A phenylalanine two residues from the end of the chain is the most distinctive feature of this site, which lies among the C-terminal helices and loops of a Bacillus nucleotide excision repair endonuclease (possibly just one domain of the protein).

The target sequence is: MSIKIEIPQMIFSFKKGELHNIPHRSGIYIIFGCNDDVLYVGKAKELRGRVKGHFAGTTSLKDVAHNFYEVSGFFCDDETERDIYETYIINILKPKLNIEKAYTYKTSRFDDVFLSEEAKQRSLEKLKRIDESMDQFGL

The starting design, an 86-residue helical minibinder, is: SEFRMRINNSISYLQYLEKELSPEAAREVAKLRKLVEGVYEAGNPAAGKGPLENARAQHKVALGYMSKGERKIMRKFLRKLERVVQ

Folding the sequences together gives this model.
């Protein structure tokens, strides 16, 4: 990407049980998983309500809301600037759940989120094998 | 040479990964492996830098077909490859 935009410093960072501390302001928010995954980037005219809705499972993200752990963000009162920042940050961070932008690279974005316990165990065993094999190949 | 031996080890590892990954990921890793063969043919770190940039670009594409855990391992792989070309 040849366009470089100065992104404002993150103003707030709150965990799942702390969302009532999010101000009633406009801005950009970034939702993280418990392992520091960047899961979703969004914009809102009213940050507290929008973020609480996501974490409570009352939005289109309801099926994956159980993975939401922490949110960070910054204020931005201008609607056009919010659109620009959202698009730019999505292109930089490539969050797993921004479906429209995520399809640029084609991935199974939800495989870890929707896996049965048996499938999770098989996935962990495969990851262990392929990581350990790196040393066996002399890497 | 030691350079070629280390690059060949990387190629062998990618061949192994192709058997462990989804068909979609394996296809992109096979492309990556062919580009890493270009690093092998370069024969030394200085000559390998150009071919390495091609491999970096394809590595990024391949990540798009991988889970979070697989991406972590592939980033580790690229870091090790980069050390050989340094």
């Amino acid at each position: 990407m040849s366009i470089k935009i100065e992104i404002p410093q993150m103003i707030f960072s709150f965990k799942k049980g702390e969302l009532h501390n999010i101000p009633h302001r406009s801005g950009i928010y970034i939702i993280f998983g418990c392992n520091d995954d960047v899961l979703y980037v969004g914009k809102a005219k009213e940050l507290r309500g929008r973020v609480k809705g996501h974490f409570a499972g009352t939005t289109s993200l309801k099926d994956v809301a159980h993975n939401f752990y922490e949110v960070s963000g910054f204020f931005c009162d201008d609607e056009t600037e919010r659109d620009i920042y959202e698009t730019y940050i999505i292109n930089i961070l490539k969050p797993k759940l921004n479906i429209e932008k995520a399809y640029t690279y084609k991935t199974s974005r939800f495989d870890d989120v929707f896996l049965s316990e048996e499938a999770k165990q098989r996935s962990l065993e495969k990851l262990k094998r392929i990581d350990e094999s790196m040393d066996q190949f002399g890497l | 040479s030691e350079f070629r031996m280390r690059i060949n080890n990387s190629i062998s590892y990618l061949q192994y990964l192709e058997k462990e990954l989804s068909p979609e990921a394996a296809r992109e890793v096979a492309k990556l492996r062919k580009l890493v063969e270009g690093v092998y043919e370069a024969g030394n770190p200085a000559a390998g830098k150009g071919p390495l940039e091609n491999a970096r670009a394809q590595h990024k594409v391949a990540l798009g077909y991988m889970s979070k855990g697989e991406r972590k391992i592939m980033r580790k792989f690229l870091r090790k490859l980069e050390r050989v070309v340094q």

Every structure and binding outcome here is computed, and none is measured. The starting design cannot be placed on the target with confidence. Each step makes replacements in the binder and is compared with the parent, the best design up to that point.

With R71H, predicted engagement of the target is essentially unchanged. His71, in the binder's helix 4, finds no lasting partner on the target, and the parent offers no reliable pose for comparison. Arg71 stays.

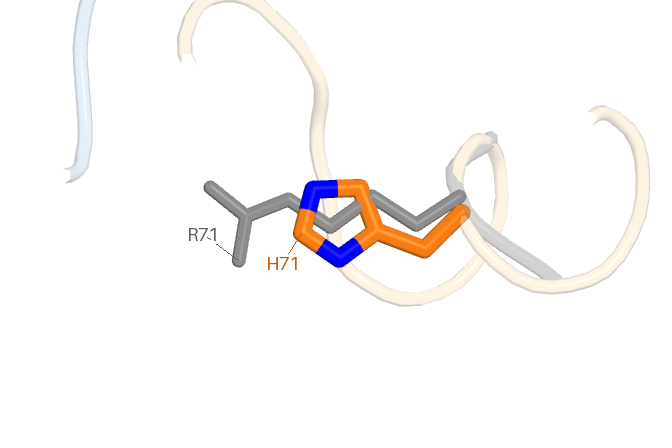
R71H, with the old binder laid onto the new pose and no target residue near enough to draw; close-ups show old side chains in gray, new ones in orange and target residues in blue. Dashes in these pictures mark polar contacts in a single prediction; only those that persist from model to model count as bonds in the text.

If E20K/I73V is tested, it should come out level with the parent. The pair reverses a charge in helix 1 and trims a methyl group in helix 4, but neither design docks convincingly, so we learn little about either position. Both replacements are dropped.

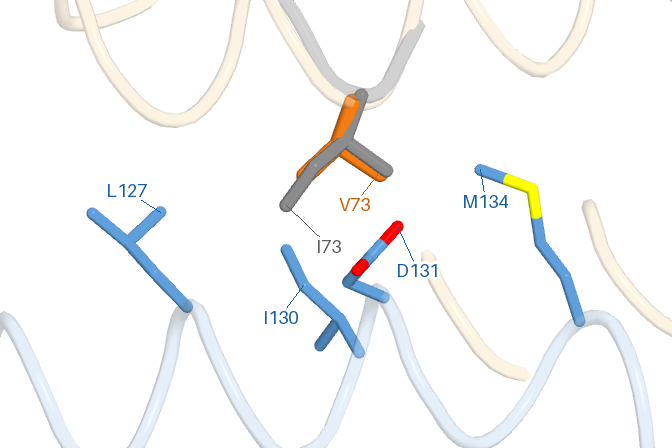
I73V, with target residues Leu127, Ile130, Asp131 and Met134.

Should the binder carry G64A, its predicted affinity rises sharply. The design now takes a definite pose, although Ala64, in helix 3, makes no steady contact with the target. Alanine favors a helix much more than glycine does, so I would infer that it firms up the binder's own fold. This becomes the parent.

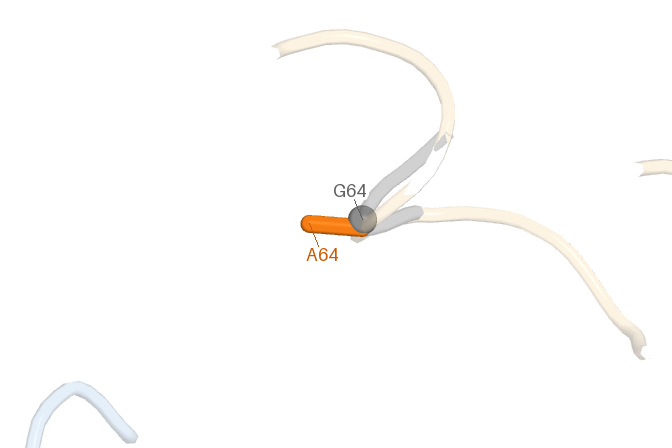
G64A, with the old binder laid onto the new pose and no target residue near enough to draw.

Relative to this parent, N9D seems to leave modelled complex formation unaffected. Asn9, in helix 1, rests against the target's Phe137 and hydrogen-bonds to its backbone, whereas aspartate only grazes Phe137 and Leu139. That bond apparently contributes little. Asn9 is retained.

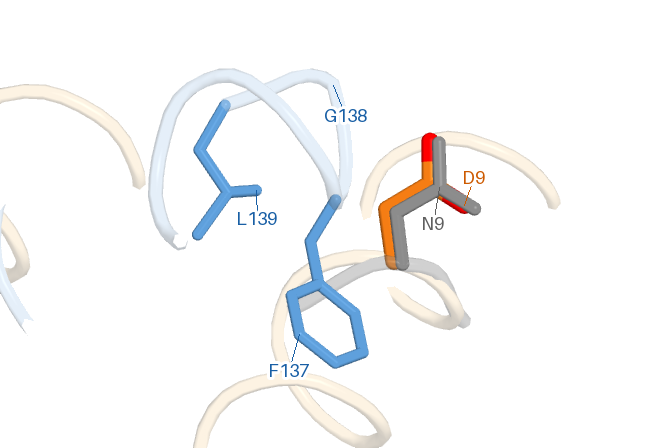
N9D, with target residues Phe137, Gly138 and Leu139.

Introduced one turn further along helix 1, Y13R is a severe setback for predicted binding. Tyr13 hydrogen-bonds to the backbone of the target's Ile130 and lies against Ser133, Met134, Phe137 and Leu139. With arginine, no reliable pose remains. A flexible, charged side chain is probably a poor substitute for a ring in such nonpolar surroundings, and the parent stands.

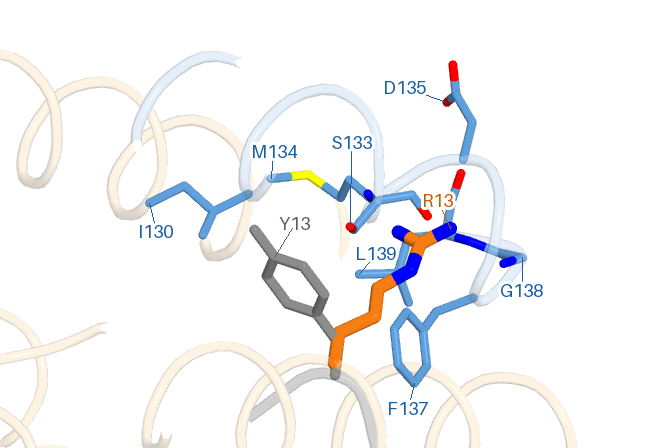
Y13R, with the variant laid onto the earlier pose beside target residues Ile130, Ser133, Met134, Asp135, Phe137, Gly138 and Leu139.

With S10M, computed engagement stays about where it was. Ser10, also in helix 1, only brushes the target's Leu139, and the longer methionine packs properly against it. Meanwhile the binder's Asn9 loses its packing on Phe137 and its Ser67 leaves Phe110, so gain and loss may cancel. The replacement is not kept.

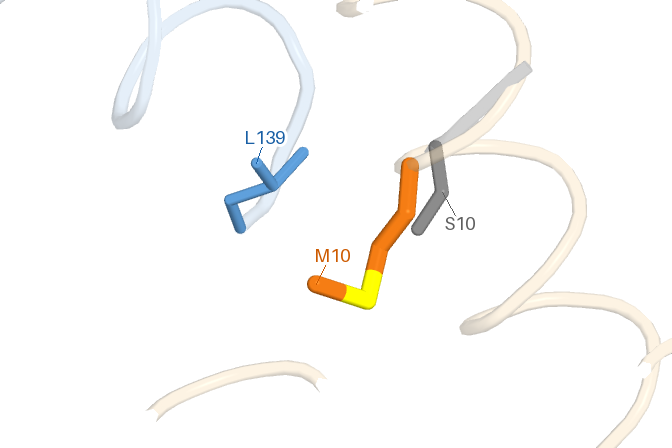
S10M, with target residue Leu139.

I73P, if tested, should finish far behind the parent. Ile73, in helix 4, sits against the target's Leu127, Ile130 and Asp131, of which proline keeps only Ile130. The pose shifts, and the binder's Tyr16 loses both its packing on Ile130 and its hydrogen bond to Ser133. Proline lacks the amide hydrogen that a helix needs, so backbone distortion probably compounds the lost packing. Ile73 stays.

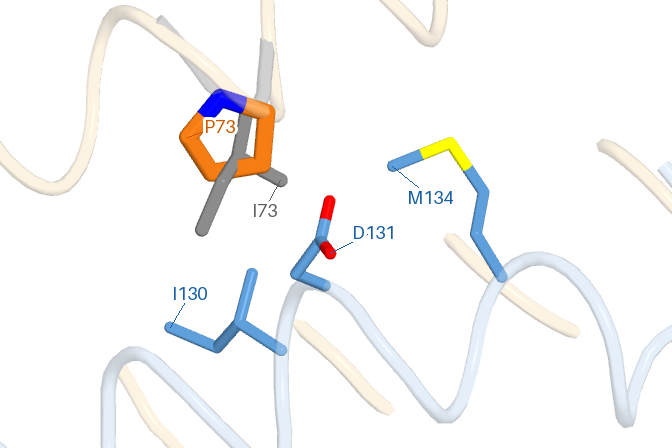
I73P, with the old binder laid onto the new pose beside target residues Ile130, Asp131 and Met134.

Give the binder S67Y, and its affinity is expected to rise. Ser67, in the loop after helix 3, touches the target's Phe110, while tyrosine covers both Phe110 and Leu115, a nonpolar patch that should suit a ring. Elsewhere, the binder's Glu20 gains a backbone hydrogen bond with Lys126, Glu24 reaches Ile99, and Tyr65 settles on Phe110. This variant is the new parent.

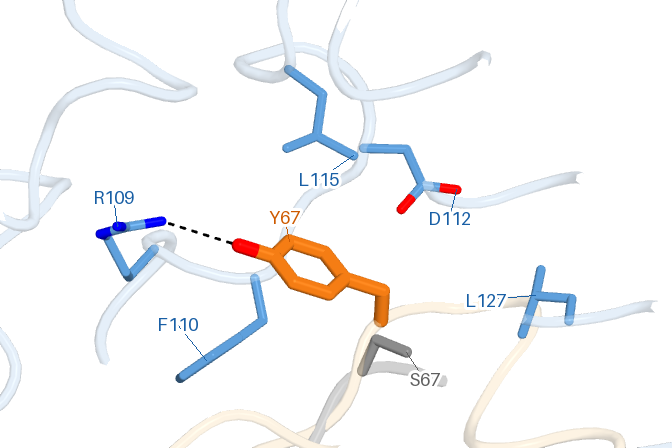
S67Y, with target residues Arg109, Phe110, Asp112, Leu115 and Leu127.

Against that parent, E24F seems to strongly disfavor the modelled complex. Glu24, in helix 2, lies against the target's Ile99, and with phenylalanine the binder has no dependable pose. A ring beside an isoleucine is chemically reasonable, so the contacts do not explain the loss. The parent is unchanged.

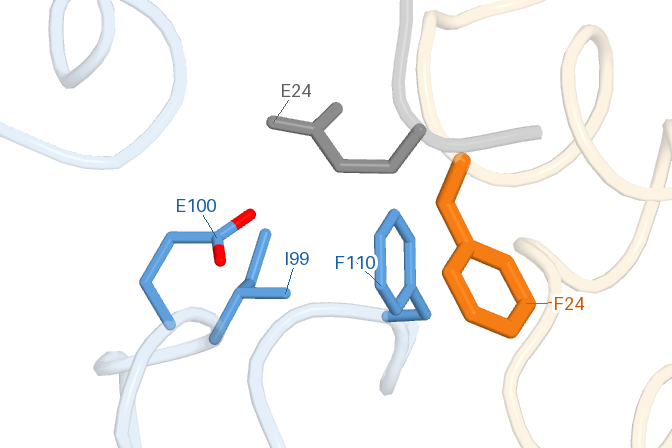
E24F, with the variant laid onto the earlier pose beside target residues Ile99, Glu100 and Phe110.

Introduced together, L17M/E24F are an improvement for predicted binding. Met17, in helix 1, packs on the target's Ile130 as leucine did, while Phe24 now lies against both Ile99 and Glu100. Only position 17 distinguishes this variant from the previous one, so methionine is what makes the phenylalanine workable, perhaps because an unbranched chain lets the helices settle differently. We have no variant with L17M alone to show what it does without the ring. Both replacements are carried forward.

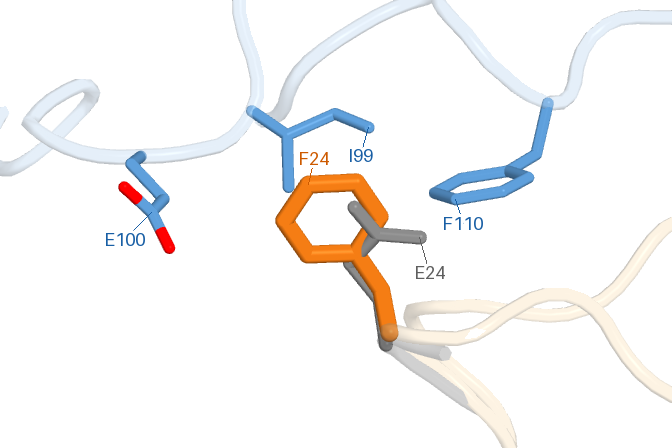
E24F in the L17M/E24F variant, with target residues Ile99, Glu100 and Phe110.

With Y13F, predicted engagement wanes. The ring still meets the target's Met134, Phe137 and Leu139 and also packs on Ile130, but without a hydroxyl it cannot hydrogen-bond to the Ile130 backbone. The binder also loses the salt bridge from Glu20 to Arg129, and the packing of Ile73 on Asp131 and Phe77 on Leu139. Since arginine fared worse still against its own parent, I infer that the ring supplies the fit and the hydroxyl fixes its position. Tyr13 stays.

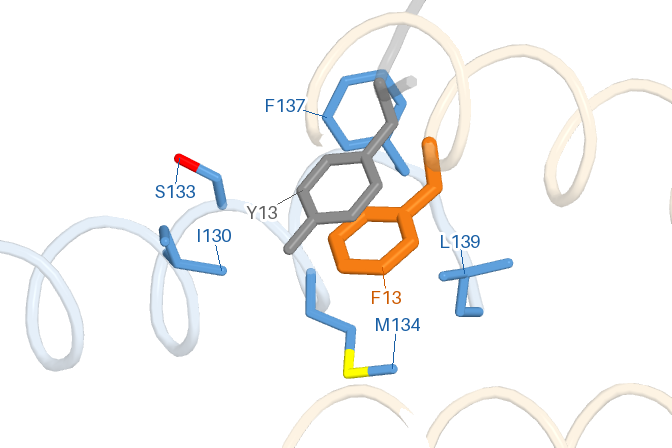
Y13F, with target residues Ile130, Ser133, Met134, Phe137 and Leu139.

If E20Y is put to the test, it should trail the parent by a wide margin. Glu20, in helix 1, packs on the target's Lys126 and Ile130, shares a backbone hydrogen bond with Lys126, and forms a salt bridge with Arg129. Tyrosine keeps only the packing. The pose shifts, taking the binder's Phe24 off Ile99 and Glu100, and its Tyr65 off Ile99. The carboxylate probably helps hold the binder in register; lysine was neutral here earlier, but that design had no settled pose to lose. Glu20 is retained.

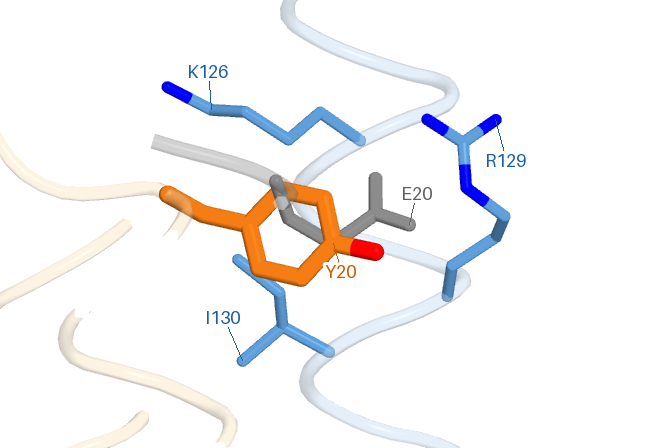
E20Y, with target residues Lys126, Arg129 and Ile130.

Should the binder carry S22D, its computed affinity holds steady. In the loop after helix 1, serine skims the target's Phe110 and aspartate packs against it. A carboxylate presumably gains little from an aromatic neighbor, and the parent keeps its serine.

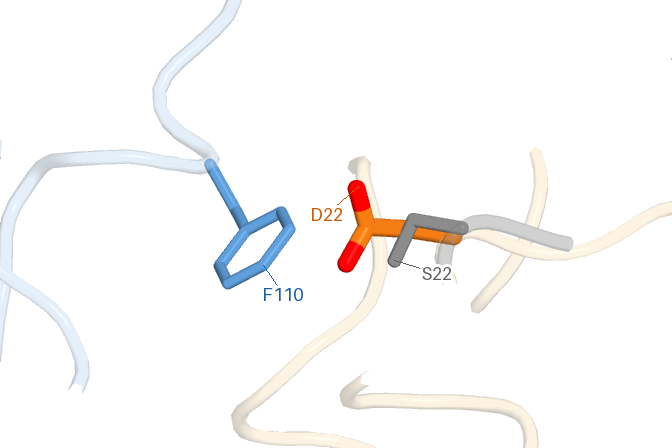
S22D, with target residue Phe110.

Relative to the parent, G48A appears to leave modelled complex formation unaffected. Neither residue at this helix 3 position has a steady partner on the target. The same chemistry mattered greatly at position 64, so its value may depend on location, or on whether the fold still needs help. Gly48 stays.

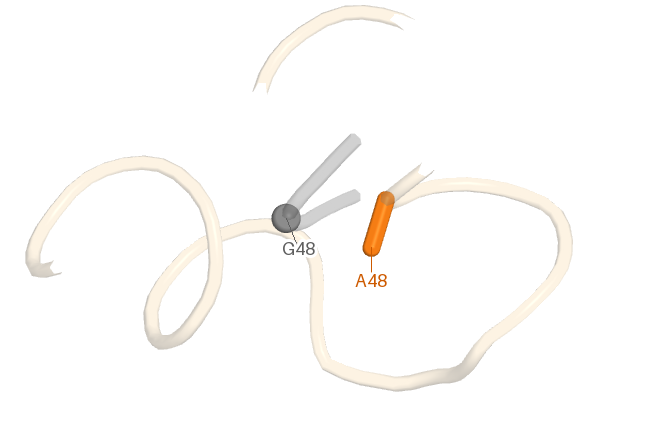
G48A, with no target residue near enough to draw.

Introduced into helix 1, M17L/K19R is a major setback for predicted binding. Leu17 only glances off the target's Ile130, where methionine packed, and neither lysine nor arginine at 19 holds a contact. The salt bridges from the binder's Glu20 to Arg129 and Glu70 to Lys126 disappear, as does the packing of its Tyr65 on Ile99. I suspect the leucine, which also fared badly alongside Phe24 earlier, although a contribution from Arg19 cannot be excluded. Neither replacement is kept.

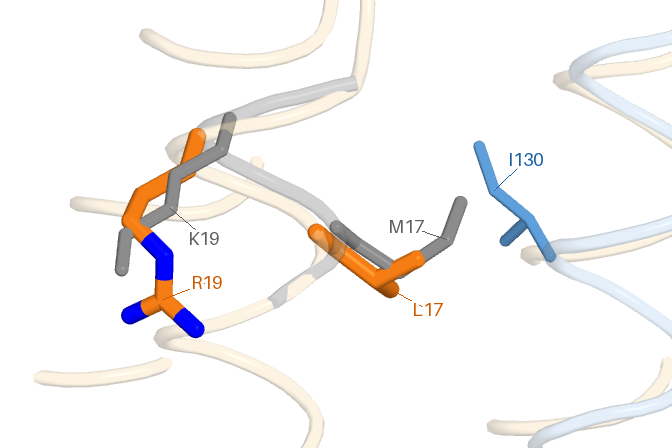
M17L/K19R, with target residue Ile130.

With Y67S, modelled engagement weakens. Tyrosine spans the target's Phe110 and Leu115, whereas serine scarcely reaches Phe110. This mirrors the earlier gain and supports the idea that the loop needs a large side chain to cover this patch. Tyr67 stays.

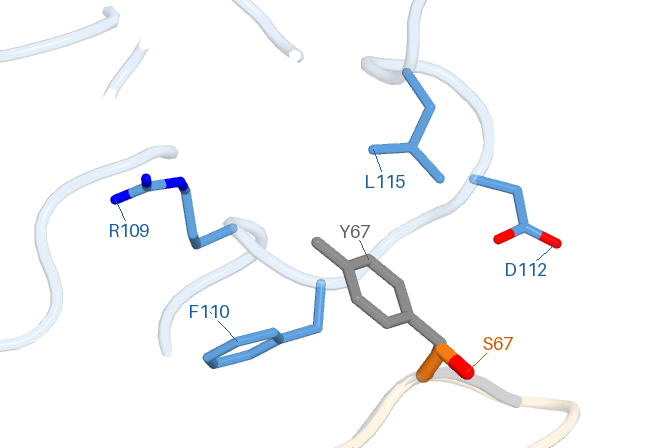
Y67S, with target residues Arg109, Phe110, Asp112 and Leu115.

The best design overall carries L17M/E24F/G64A/S67Y. It is predicted to bind far better than the starting design, with a confidently modelled interface.

Its sequence is: SEFRMRINNSISYLQYMEKELSPFAAREVAKLRKLVEGVYEAGNPAAGKGPLENARAQHKVALAYMYKGERKIMRKFLRKLERVVQ

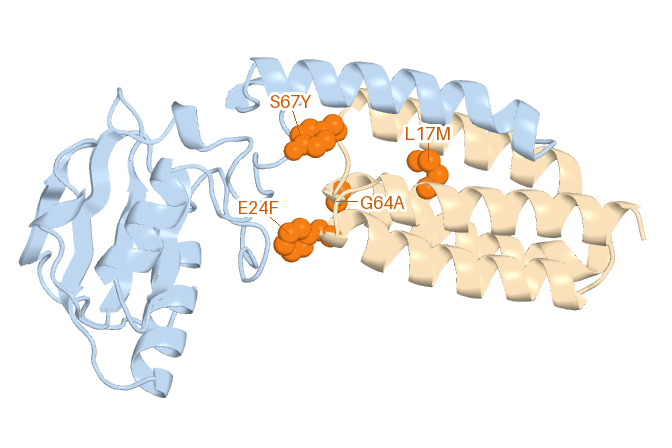
The whole final complex, with the target in pale blue, the binder in pale orange and the side chains that differ from the start as orange spheres.

What the predictions favor, then, is a binder that grips the target's C-terminal helix and tail, from Lys126 to Leu139, with two helices. In helix 1, they favor tyrosine at 13, with its ring against Met134, Phe137 and Leu139 and its hydroxyl available to the Ile130 backbone. They also favor methionine at 17 on Ile130 and glutamate at 20 beside Lys126 and Arg129. The binder's Tyr16, Asn9 and Ser12 complete the cover over Phe137. Helix 4 places nonpolar Ile73 on Leu127 and Ile130, and Phe77 and Lys80 on Leu139, with salt bridges from Glu70 to Lys126 and Lys76 to Asp131; of these binder positions, only 73 has been probed.

On the target's neighboring loops, the models favor aromatic side chains: tyrosine at 67 over Phe110 and Leu115, the untested Tyr65 on Ile99 and Phe110, and phenylalanine at 24 on Ile99 and Glu100, provided Met17 accompanies it. Behind the interface, they prefer alanine to glycine at 64. They argue against arginine or phenylalanine at 13, tyrosine at 20, proline at 73, serine at 67, and Leu17 paired with Phe24, while the extra contacts tried at 10 and 22 bring no predicted benefit.